Target, putative prefoldin subunit 6 from leotiomyceta (possibly one domain): MEKTQQINNLSEDYQTIQRDLQSTIQSRQQLESQLQENKEIQREFANLANDANIYKMVGPVLLKQEKSEAVVAVDARVEFINNEIKKVEDKIKELSSKSEAIRVQIPA

Starting binder, a nanobody numbered sequentially along its chain: EVQLVESGGGLVQAGGSLGLSCSASGLTLSTYITGWYRQAPGKQREFVARIFRAGFITYADTVKGRFTISRDNAKNTVYLQMNSLKPEDTAVYYCSSRLPGRSAYWGQGTLVTVSS

A model of the two together, with the target as the first chain:
């Protein structure tokens, strides 16, 4: 009875951690996709003349932006995304270790 | 099934204007990188304009200042407004849509003919 309830509690904890792990992996995939796109934008900006006009669609509005400002913004976004990927990778390591610790407590 | 359908092509005199549309089904254009390409007879397909998911826009030098790309997320449609058209703009115009680092989907194209 007590052992059965303990195993049920461990199984619930394991399932919760597995869901969190899946969600965190999906977040990493989204961040990687954003990183790839921003790196493509960086390459496209590098091929523009220094006095080129850059446009950004924000909702229905087309905003003109100086190349130097757009480059700074995209560079900062790449740095931010890289930092977020590191946080998510650390979280994945944490959840994976926690998941394994619970799994070995559940009889086969 | 993913489909991209271009429309709005036709015959126009030099100096005129024409608006192209690319409607998508099977994907949400706001989550893709979408662009316009063109191919004149006997030439290789060339880049015209691109809108990134974050909204940044780039143009080929040959169309800069004359063409405008835009996106209407509610209609799942990307547009190309072409002004000050030249005979050299005569081509089949293709819509292309992709995720970063992935292969593109292509439309069948719409013909634009600019007469002198």
């Amino acid at each position: 009875m007590e052992k059965t309830q303990q195993i049920n509690n461990l199984s619930e904890d394991y399932q919760t951690i597995q869901r969190d792990l899946q969600s965190t992996i999906q977040s990493r995939q989204q961040l990687e996709s954003q990183l790839q796109e921003n790196k493509e934008i960086q390459r496209e900006f590098a091929n523009l003349a220094n006095d080129a006009n850059i446009y950004k669609m924000v909702g229905p509005v087309l905003l003109k932006q100086e190349k130097s400002e757009a480059v700074v913004a995209v560079d900062a976004r790449v740095e931010f995304i890289n930092n977020e990927i590191k946080k998510v990778e650390d979280k994945i390591k944490e959840l994976s270790s926690k998941s394994e610790a619970i799994r070995v407590q559940i009889p086969a | 099934e993913v489909q991209l359908v271009e429309s709005g092509g036709g015959l126009v005199q030099a100096g005129g204007s024409l608006g192209l549309s690319c409607s998508a089904s099977g994907l949400t254009l706001s989550t893709y990188i979408t662009g316009w390409y063109r191919q004149a007879p006997g030439k290789q397909r060339e880049f015209v304009a691109r809108i990134f998911r974050a909204g940044f826009i780039t143009y080929a030098d040959t169309v800069k200042g004359r063409f405008t790309i835009s996106r209407d997320n509610a209609k799942n449609t990307v547009y190309l407004q072409m002004n000050s058209l030249k005979p050299e703009d005569t081509a089949v115009y293709y819509c292309s849509s992709r995720l970063p680092g992935r292969s593109a989907y292509w439309g069948q194209g719409t013909l634009v003919t600019v007469s002198s």

The site on the target has a helical part, including Glu37, Glu40, Ile41, Glu44, Phe45 and Val74, and a strand part, including Ile54 through Met57. All structures and binding outcomes here come from computer prediction, and none has been measured. Each swap changes the binder and is compared with the reference, the best design so far.

## Trial 1: position 52

Does p.Phe52Tyr improve predicted binding?

Result: No, it is about the same. In the binder's CDR2 loop, Phe52 lies against target Glu37, Ile41 and Glu44. Tyrosine keeps these contacts and adds a hydrogen bond to Glu44. The ring seems to do the useful work, with the hydroxyl adding little. The starting design remains the reference.

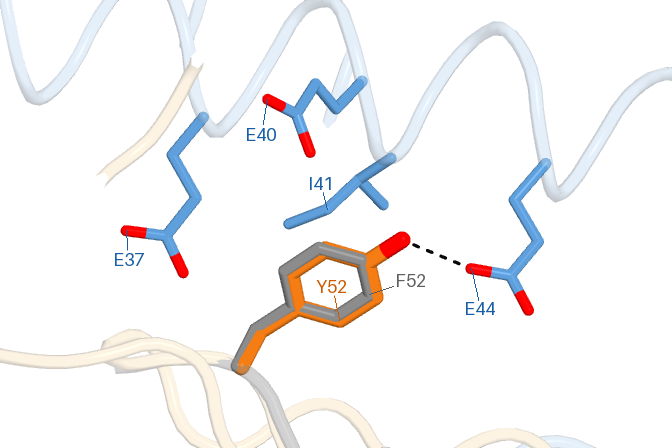
The p.Phe52Tyr swap near target Glu37, Ile41 and Glu44, with the old side chain gray, the new one orange and target residues blue. These views use one predicted model apiece and draw its polar contacts as dashes; some don't hold up in repeat predictions, and the text doesn't count them.

## Trial 2: position 33

Would p.Ile33Arg likely compromise the binder's hold?

Result: Yes, the predicted hold weakens. Ile33, in CDR1, rests against target Glu37. Arginine might seem a natural partner for that acid, but the model finds no reliable pose with it. A long, flexible side chain may fit poorly here despite its charge. Ile33 stays.

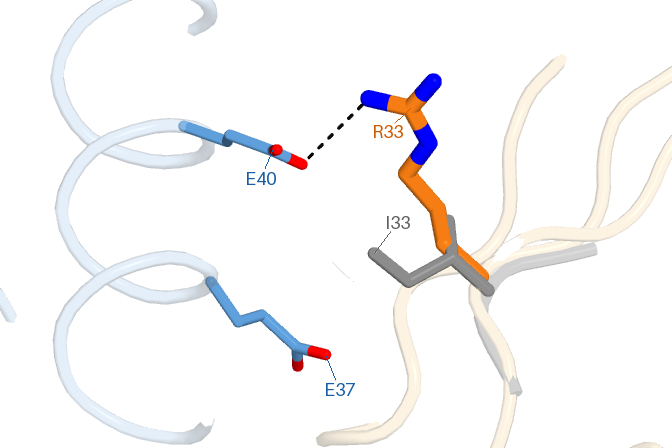
The p.Ile33Arg swap beside target Glu37 and Glu40.

## Trial 3: position 100

Does p.Pro100Tyr reduce predicted binding?

Result: Yes, it does. Pro100, in CDR3, sits against target Gln36 and Glu37, whereas the tyrosine variant cannot be placed with confidence. Proline is compact and restricts the backbone, so the swap may disturb the loop's shape. Pro100 is retained.

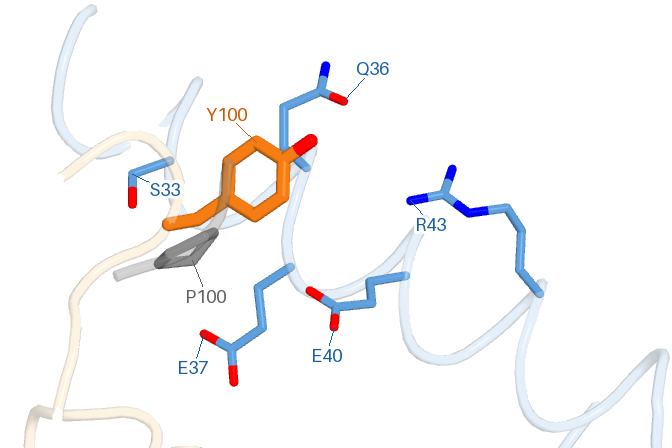
The p.Pro100Tyr swap near target Gln36, Glu37 and Glu40.

## Trial 4: position 55

Is the p.Gly55Glu variant expected to bind better?

Result: No, neither better nor worse. Gly55, in CDR2, forms a backbone-to-backbone hydrogen bond with target Met57. Glutamate keeps it and also leans on Met57. Binder Ala54 gains backbone hydrogen bonds to target Glu37 and Lys56, and binder Tyr59 replaces Ile57 in packing against target Tyr55. The rearrangement brings no net benefit, and the swap is not kept.

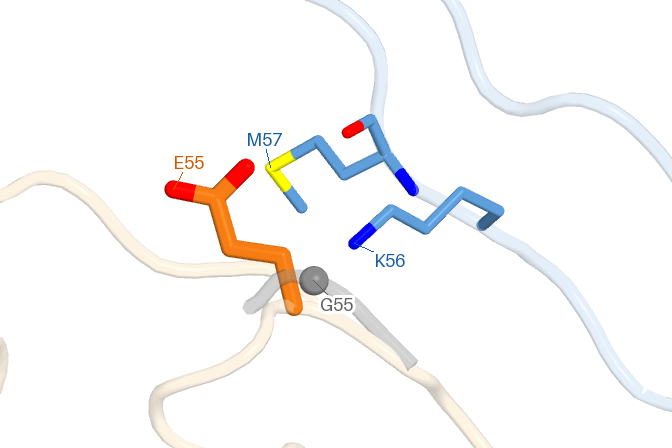
The p.Gly55Glu swap beside target Lys56 and Met57.

## Trial 5: position 58

Would p.Thr58Glu be expected to loosen the hold on the target?

Result: Yes, the predicted loss is large. Thr58, in CDR2, touches target Glu44 and hydrogen-bonds to it. With glutamate, no dependable pose emerges. Replacing a small hydrogen-bond donor with a longer, negative side chain probably sets up repulsion with Glu44. The reference is unchanged.

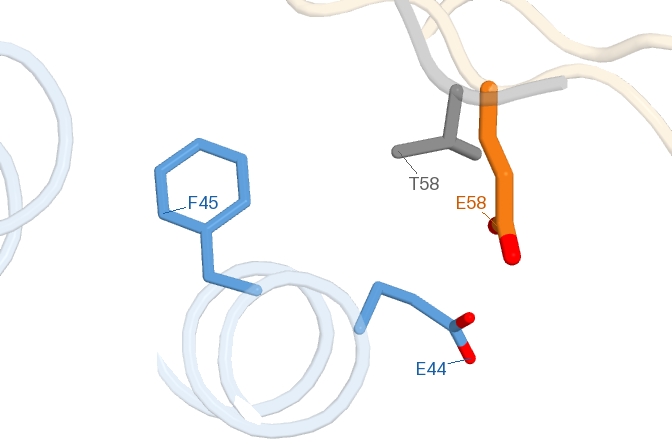
The p.Thr58Glu swap near target Glu44 and Phe45.

## Trial 6: position 53

Does p.Arg53Asn lower the computed binding?

Result: Yes, it lowers it. Arg53, in CDR2, hydrogen-bonds to target Ser33 and meets target Glu37 through packing, a salt bridge and a backbone hydrogen bond. Asparagine keeps only that last bond. Binder Ala54 gains a backbone bond to Glu37, and binder Tyr59 reaches target Tyr55. The lost contacts may contribute, but this swap cannot separate the absence of arginine from a poor fit of asparagine. Arg53 stays.

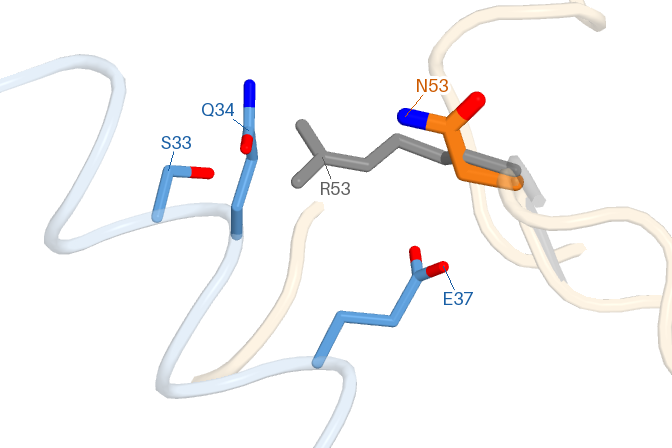
The p.Arg53Asn swap near target Ser33, Gln34 and Glu37.

## Trial 7: position 52

Does p.Phe52Lys represent an improvement in predicted binding?

Result: No, it is a large regression. The ring's contacts with target Glu37, Ile41 and Glu44 give way to an uncertain pose. Lysine complements the acids in charge, but probably cannot replace a broad, flat surface against Ile41 and the glutamates' carbon chains. The swap is dropped.

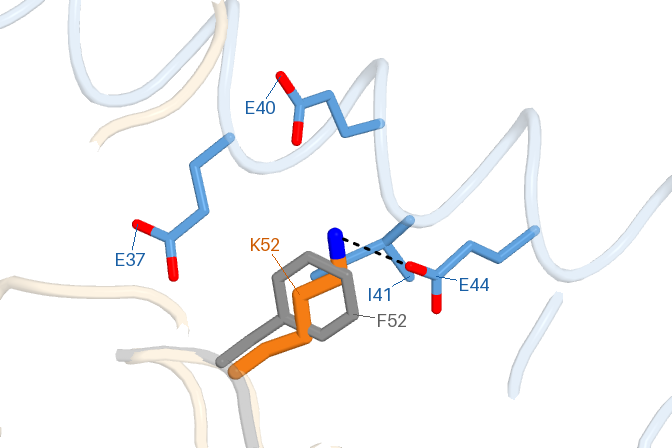
The p.Phe52Lys swap among target Glu37, Ile41 and Glu44.

## Trial 8: position 57

Would p.Ile57Val likely compromise the hold?

Result: Unlikely; the predicted hold stays about the same. Binder Ile57, in CDR2, packs against target Tyr55 and pairs with its backbone. The shorter valine keeps the backbone bond but touches target Leu62 instead, while binder Tyr59 takes up the packing on Tyr55. Preserved strand pairing may explain the tolerance. The reference keeps Ile57.

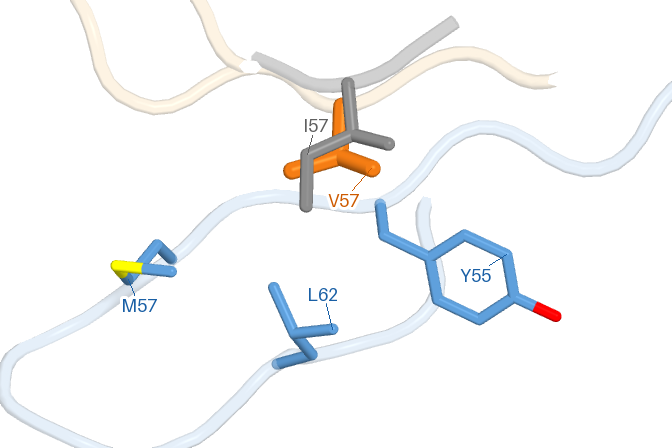
The p.Ile57Val swap near target Tyr55, Met57 and Leu62.

## Trial 9: position 52

Does p.Phe52Gly reduce binding in the model?

Result: Yes, sharply. Glycine removes the side chain that covers target Glu37, Ile41 and Glu44, and the model cannot settle on a pose. The swap probably leaves a gap against the helix and makes CDR2 more flexible. Phe52 stays.

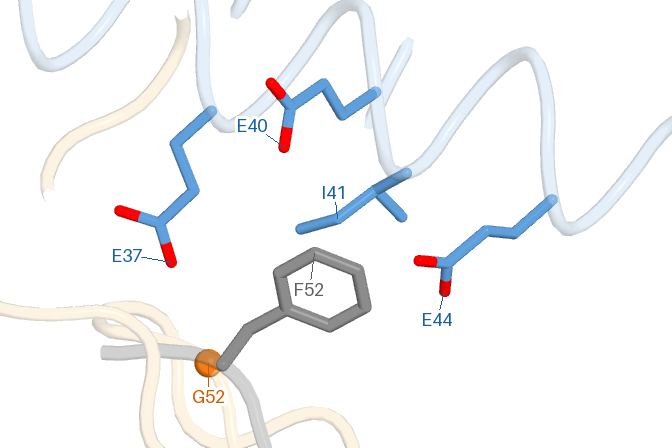
The p.Phe52Gly swap facing target Glu37, Ile41 and Glu44.

## Trial 10: position 52

Is p.Phe52Leu predicted to improve binding?

Result: No, predicted binding is far worse. Leucine is hydrophobic like phenylalanine, yet it yields no trustworthy placement against target Glu37, Ile41 and Glu44. Since tyrosine is tolerated, the position appears to need the size and flatness of an aromatic ring. Leucine is not adopted.

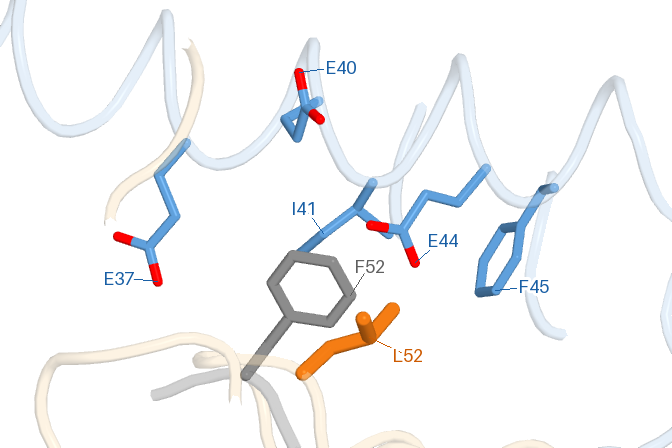
The p.Phe52Leu swap near target Glu37, Ile41, Glu44 and Phe45.

## Trial 11: position 54

Would p.Ala54Ser likely weaken the binder's hold?

Result: Unlikely; the hold is predicted to tighten. Binder Ala54, in CDR2, only grazes target Glu37, Lys56 and Met57. Serine makes a backbone hydrogen bond to Glu37, and its small polar side chain plausibly suits this acidic neighbor. That bond also appears in trials 4 and 6 without a gain, so it is probably not the whole explanation. The Ser54 design becomes the reference.

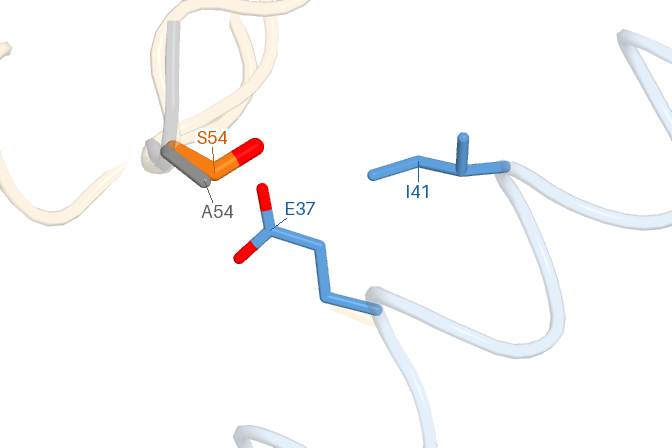
The p.Ala54Ser swap beside target Glu37 and Ile41.

## Trial 12: position 33

Does p.Ile33Asn reduce predicted binding?

Result: Yes, it reduces it. Asparagine trades isoleucine's packing on target Glu37 for a hydrogen bond. Binder Arg50 and Thr58 gain contact with target Glu44 and Phe45, respectively. However, binder Phe52 loses contact with Glu37, and Arg53 loses its backbone-mediated bonds to target Ser33 and Glu37. Isoleucine may help seat these CDR2 residues, and it is retained.

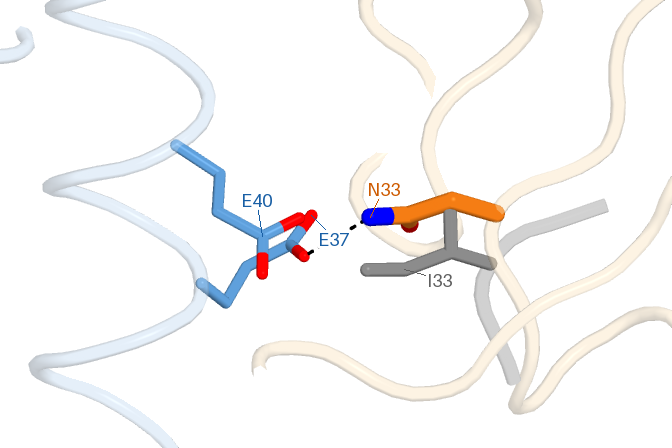
The p.Ile33Asn swap beside target Glu37 and Glu40.

## Trial 13: position 53

Does the p.Arg53Ala variant improve on the reference in the model?

Result: No, predicted binding is about level. Alanine keeps the backbone bond to target Glu37 but gives up the salt bridge, the packing and the bonds to target Ser33. Binder Ile33 also leaves Glu37, while Ser54 gains a side-chain hydrogen bond to it. Arginine's contacts thus look dispensable here. Ser54, absent in trial 6, may compensate, or alanine may simply fit better than asparagine. The reference keeps Arg53.

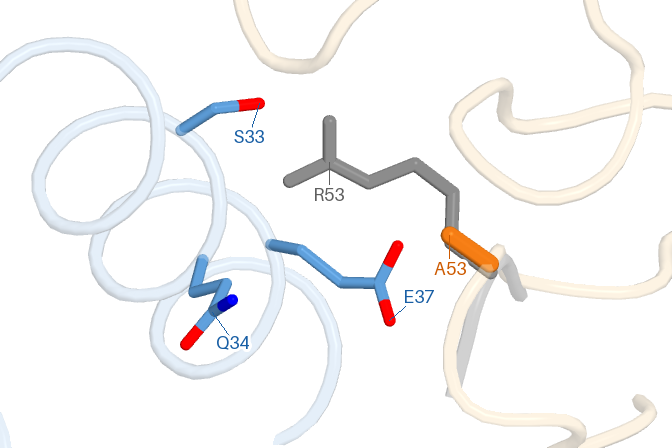
The p.Arg53Ala swap near target Ser33, Gln34 and Glu37.

## Trial 14: position 100

Would p.Pro100Ala likely compromise the hold?

Result: Yes, a weaker hold is predicted. Alanine still touches target Gln36 and Glu37, as proline does. Binder Ser54 gains a hydrogen bond to Glu37, while Arg53 stops packing against it. These shifts do not clearly explain the loss. With both a larger and a smaller replacement faring worse, proline's backbone rigidity is a plausible reason. Pro100 stays.

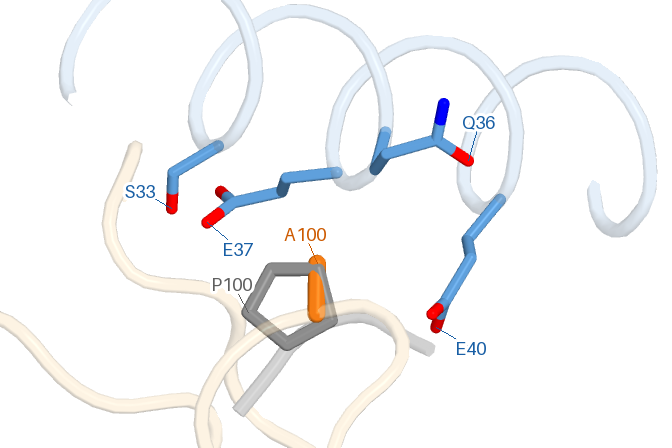
The p.Pro100Ala swap near target Gln36, Glu37 and Glu40.

## Trial 15: position 55

Does p.Gly55Glu reduce predicted binding when the binder carries Ser54?

Result: Yes, greatly. Glutamate again keeps the backbone bond to target Met57 and adds packing there. Binder Thr58 reaches target Phe45, and binder Lys64 forms a salt bridge with target Asp51. But binder Phe56 loses target Ile41 and Ile54, and binder Ser70 loses Met57. The same swap is neutral beside Ala54, so the Ser54 loop may be less able to absorb it without unseating Phe56. Gly55 is retained.

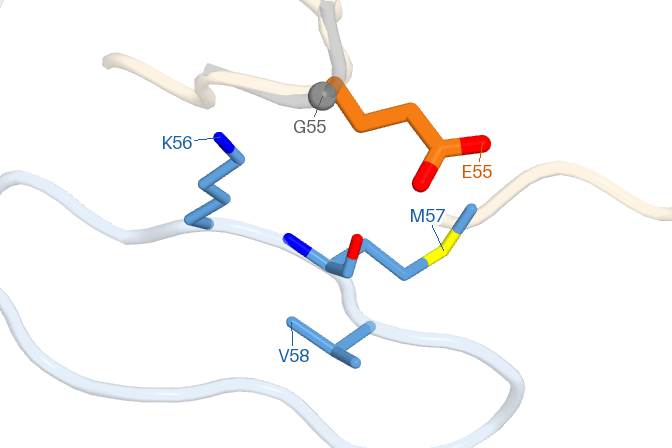
The p.Gly55Glu swap near target Lys56, Met57 and Val58.

## Trial 16: position 101

Is p.Gly101Asn an improvement in computed binding?

Result: No, there is little change either way. Gly101, in CDR3, makes a backbone hydrogen bond to target Glu40. Asparagine loses it and merely brushes target Gln36, which suggests that this bond contributes little. The swap is not carried forward.

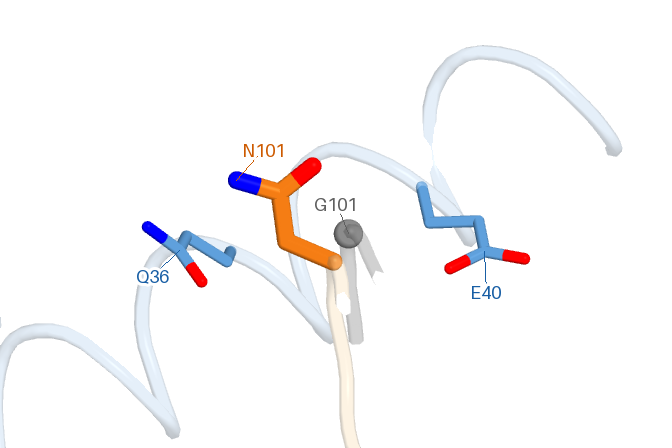
The p.Gly101Asn swap near target Gln36 and Glu40.

## Trial 17: position 56

Would p.Phe56Trp likely loosen the hold on the target?

Result: Unlikely; the model predicts a tighter hold. Binder Phe56, in CDR2, nestles among target Ile41, Phe45, Ile54, Lys56 and Val74. Tryptophan keeps all of these and extends to target Gln65, Ala70 and Ala73. Binder Thr58 also gains target Phe45, while binder Ser70 loses target Met57. The larger ring system probably fills this mostly hydrophobic pocket more completely. Trp56 joins Ser54 in the new reference.

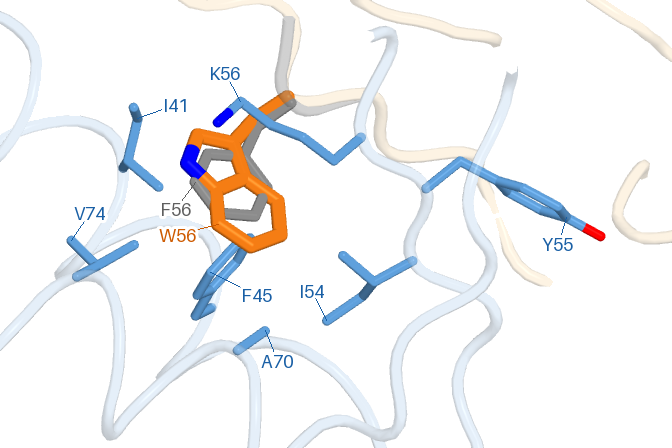
The p.Phe56Trp swap among target Ile41, Phe45, Ile54, Lys56, Ala70 and Val74.

## Trial 18: position 52

Does p.Phe52Asn reduce the expected binding?

Result: Yes, by a wide margin. Where phenylalanine covers target Glu37, Ile41 and Glu44, asparagine gives no convincing pose. Its amide could bond to the acids, but it apparently cannot substitute for an aromatic ring. The reference stands.

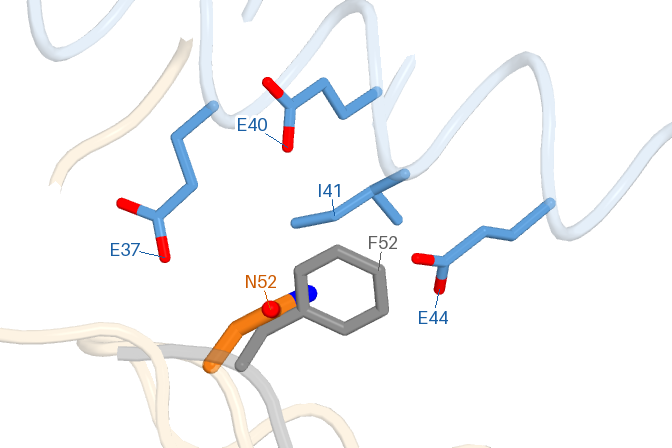
The p.Phe52Asn swap among target Glu37, Ile41 and Glu44.

## The best design and what the target favors

The best design carries p.Ala54Ser and p.Phe56Trp. Its predicted binding is far better than that of the starting design, and its modelled interface is moderately confident.

Final sequence: EVQLVESGGGLVQAGGSLGLSCSASGLTLSTYITGWYRQAPGKQREFVARIFRSGWITYADTVKGRFTISRDNAKNTVYLQMNSLKPEDTAVYYCSSRLPGRSAYWGQGTLVTVSS

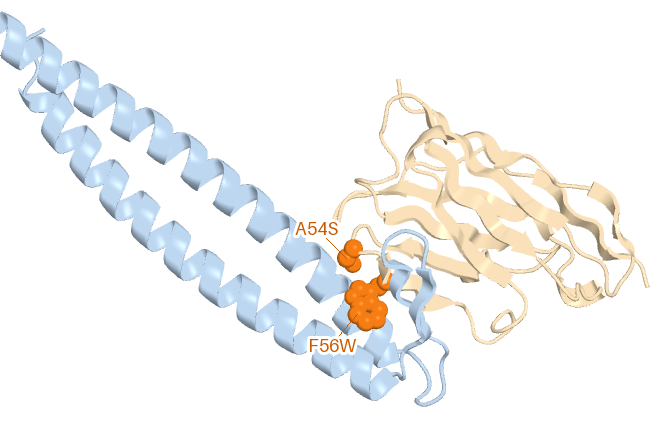
The final complex, with the target pale blue, the binder pale orange and the side chains that differ from the start shown as orange spheres.

The predictions favor an interface carried mainly by CDR2. Binder position 52 needs an aromatic ring, phenylalanine or tyrosine, against target Glu37, Ile41 and Glu44. Position 56 does better with tryptophan than phenylalanine in the pocket between the target's helices and strands. Around it, the backbones of binder Gly55 and Ile57 pair with target Met57 and Tyr55, and valine also serves at 57.

Beside the acidic helix, the predictions favor small hydroxyl side chains. Binder Ser54 bonds to target Glu37 through both backbone and side chain in the final model, and Thr58 bonds to target Glu44. Binder Ile33 and Pro100 outperform the replacements tried, while Gly101 tolerates asparagine and Arg53 tolerates alanine alongside Ser54. Binder Arg50 and Arg98 form salt bridges with target Glu44 and Glu40, respectively, but their importance is untested.

The predictions argue against nonaromatic residues at binder position 52, asparagine at 53, glutamate at 58, and glutamate at 55 beside Ser54. They also argue against trading packing for positive charge at 33 or 52: even on this acidic surface, a well-fitting shape appears to matter more.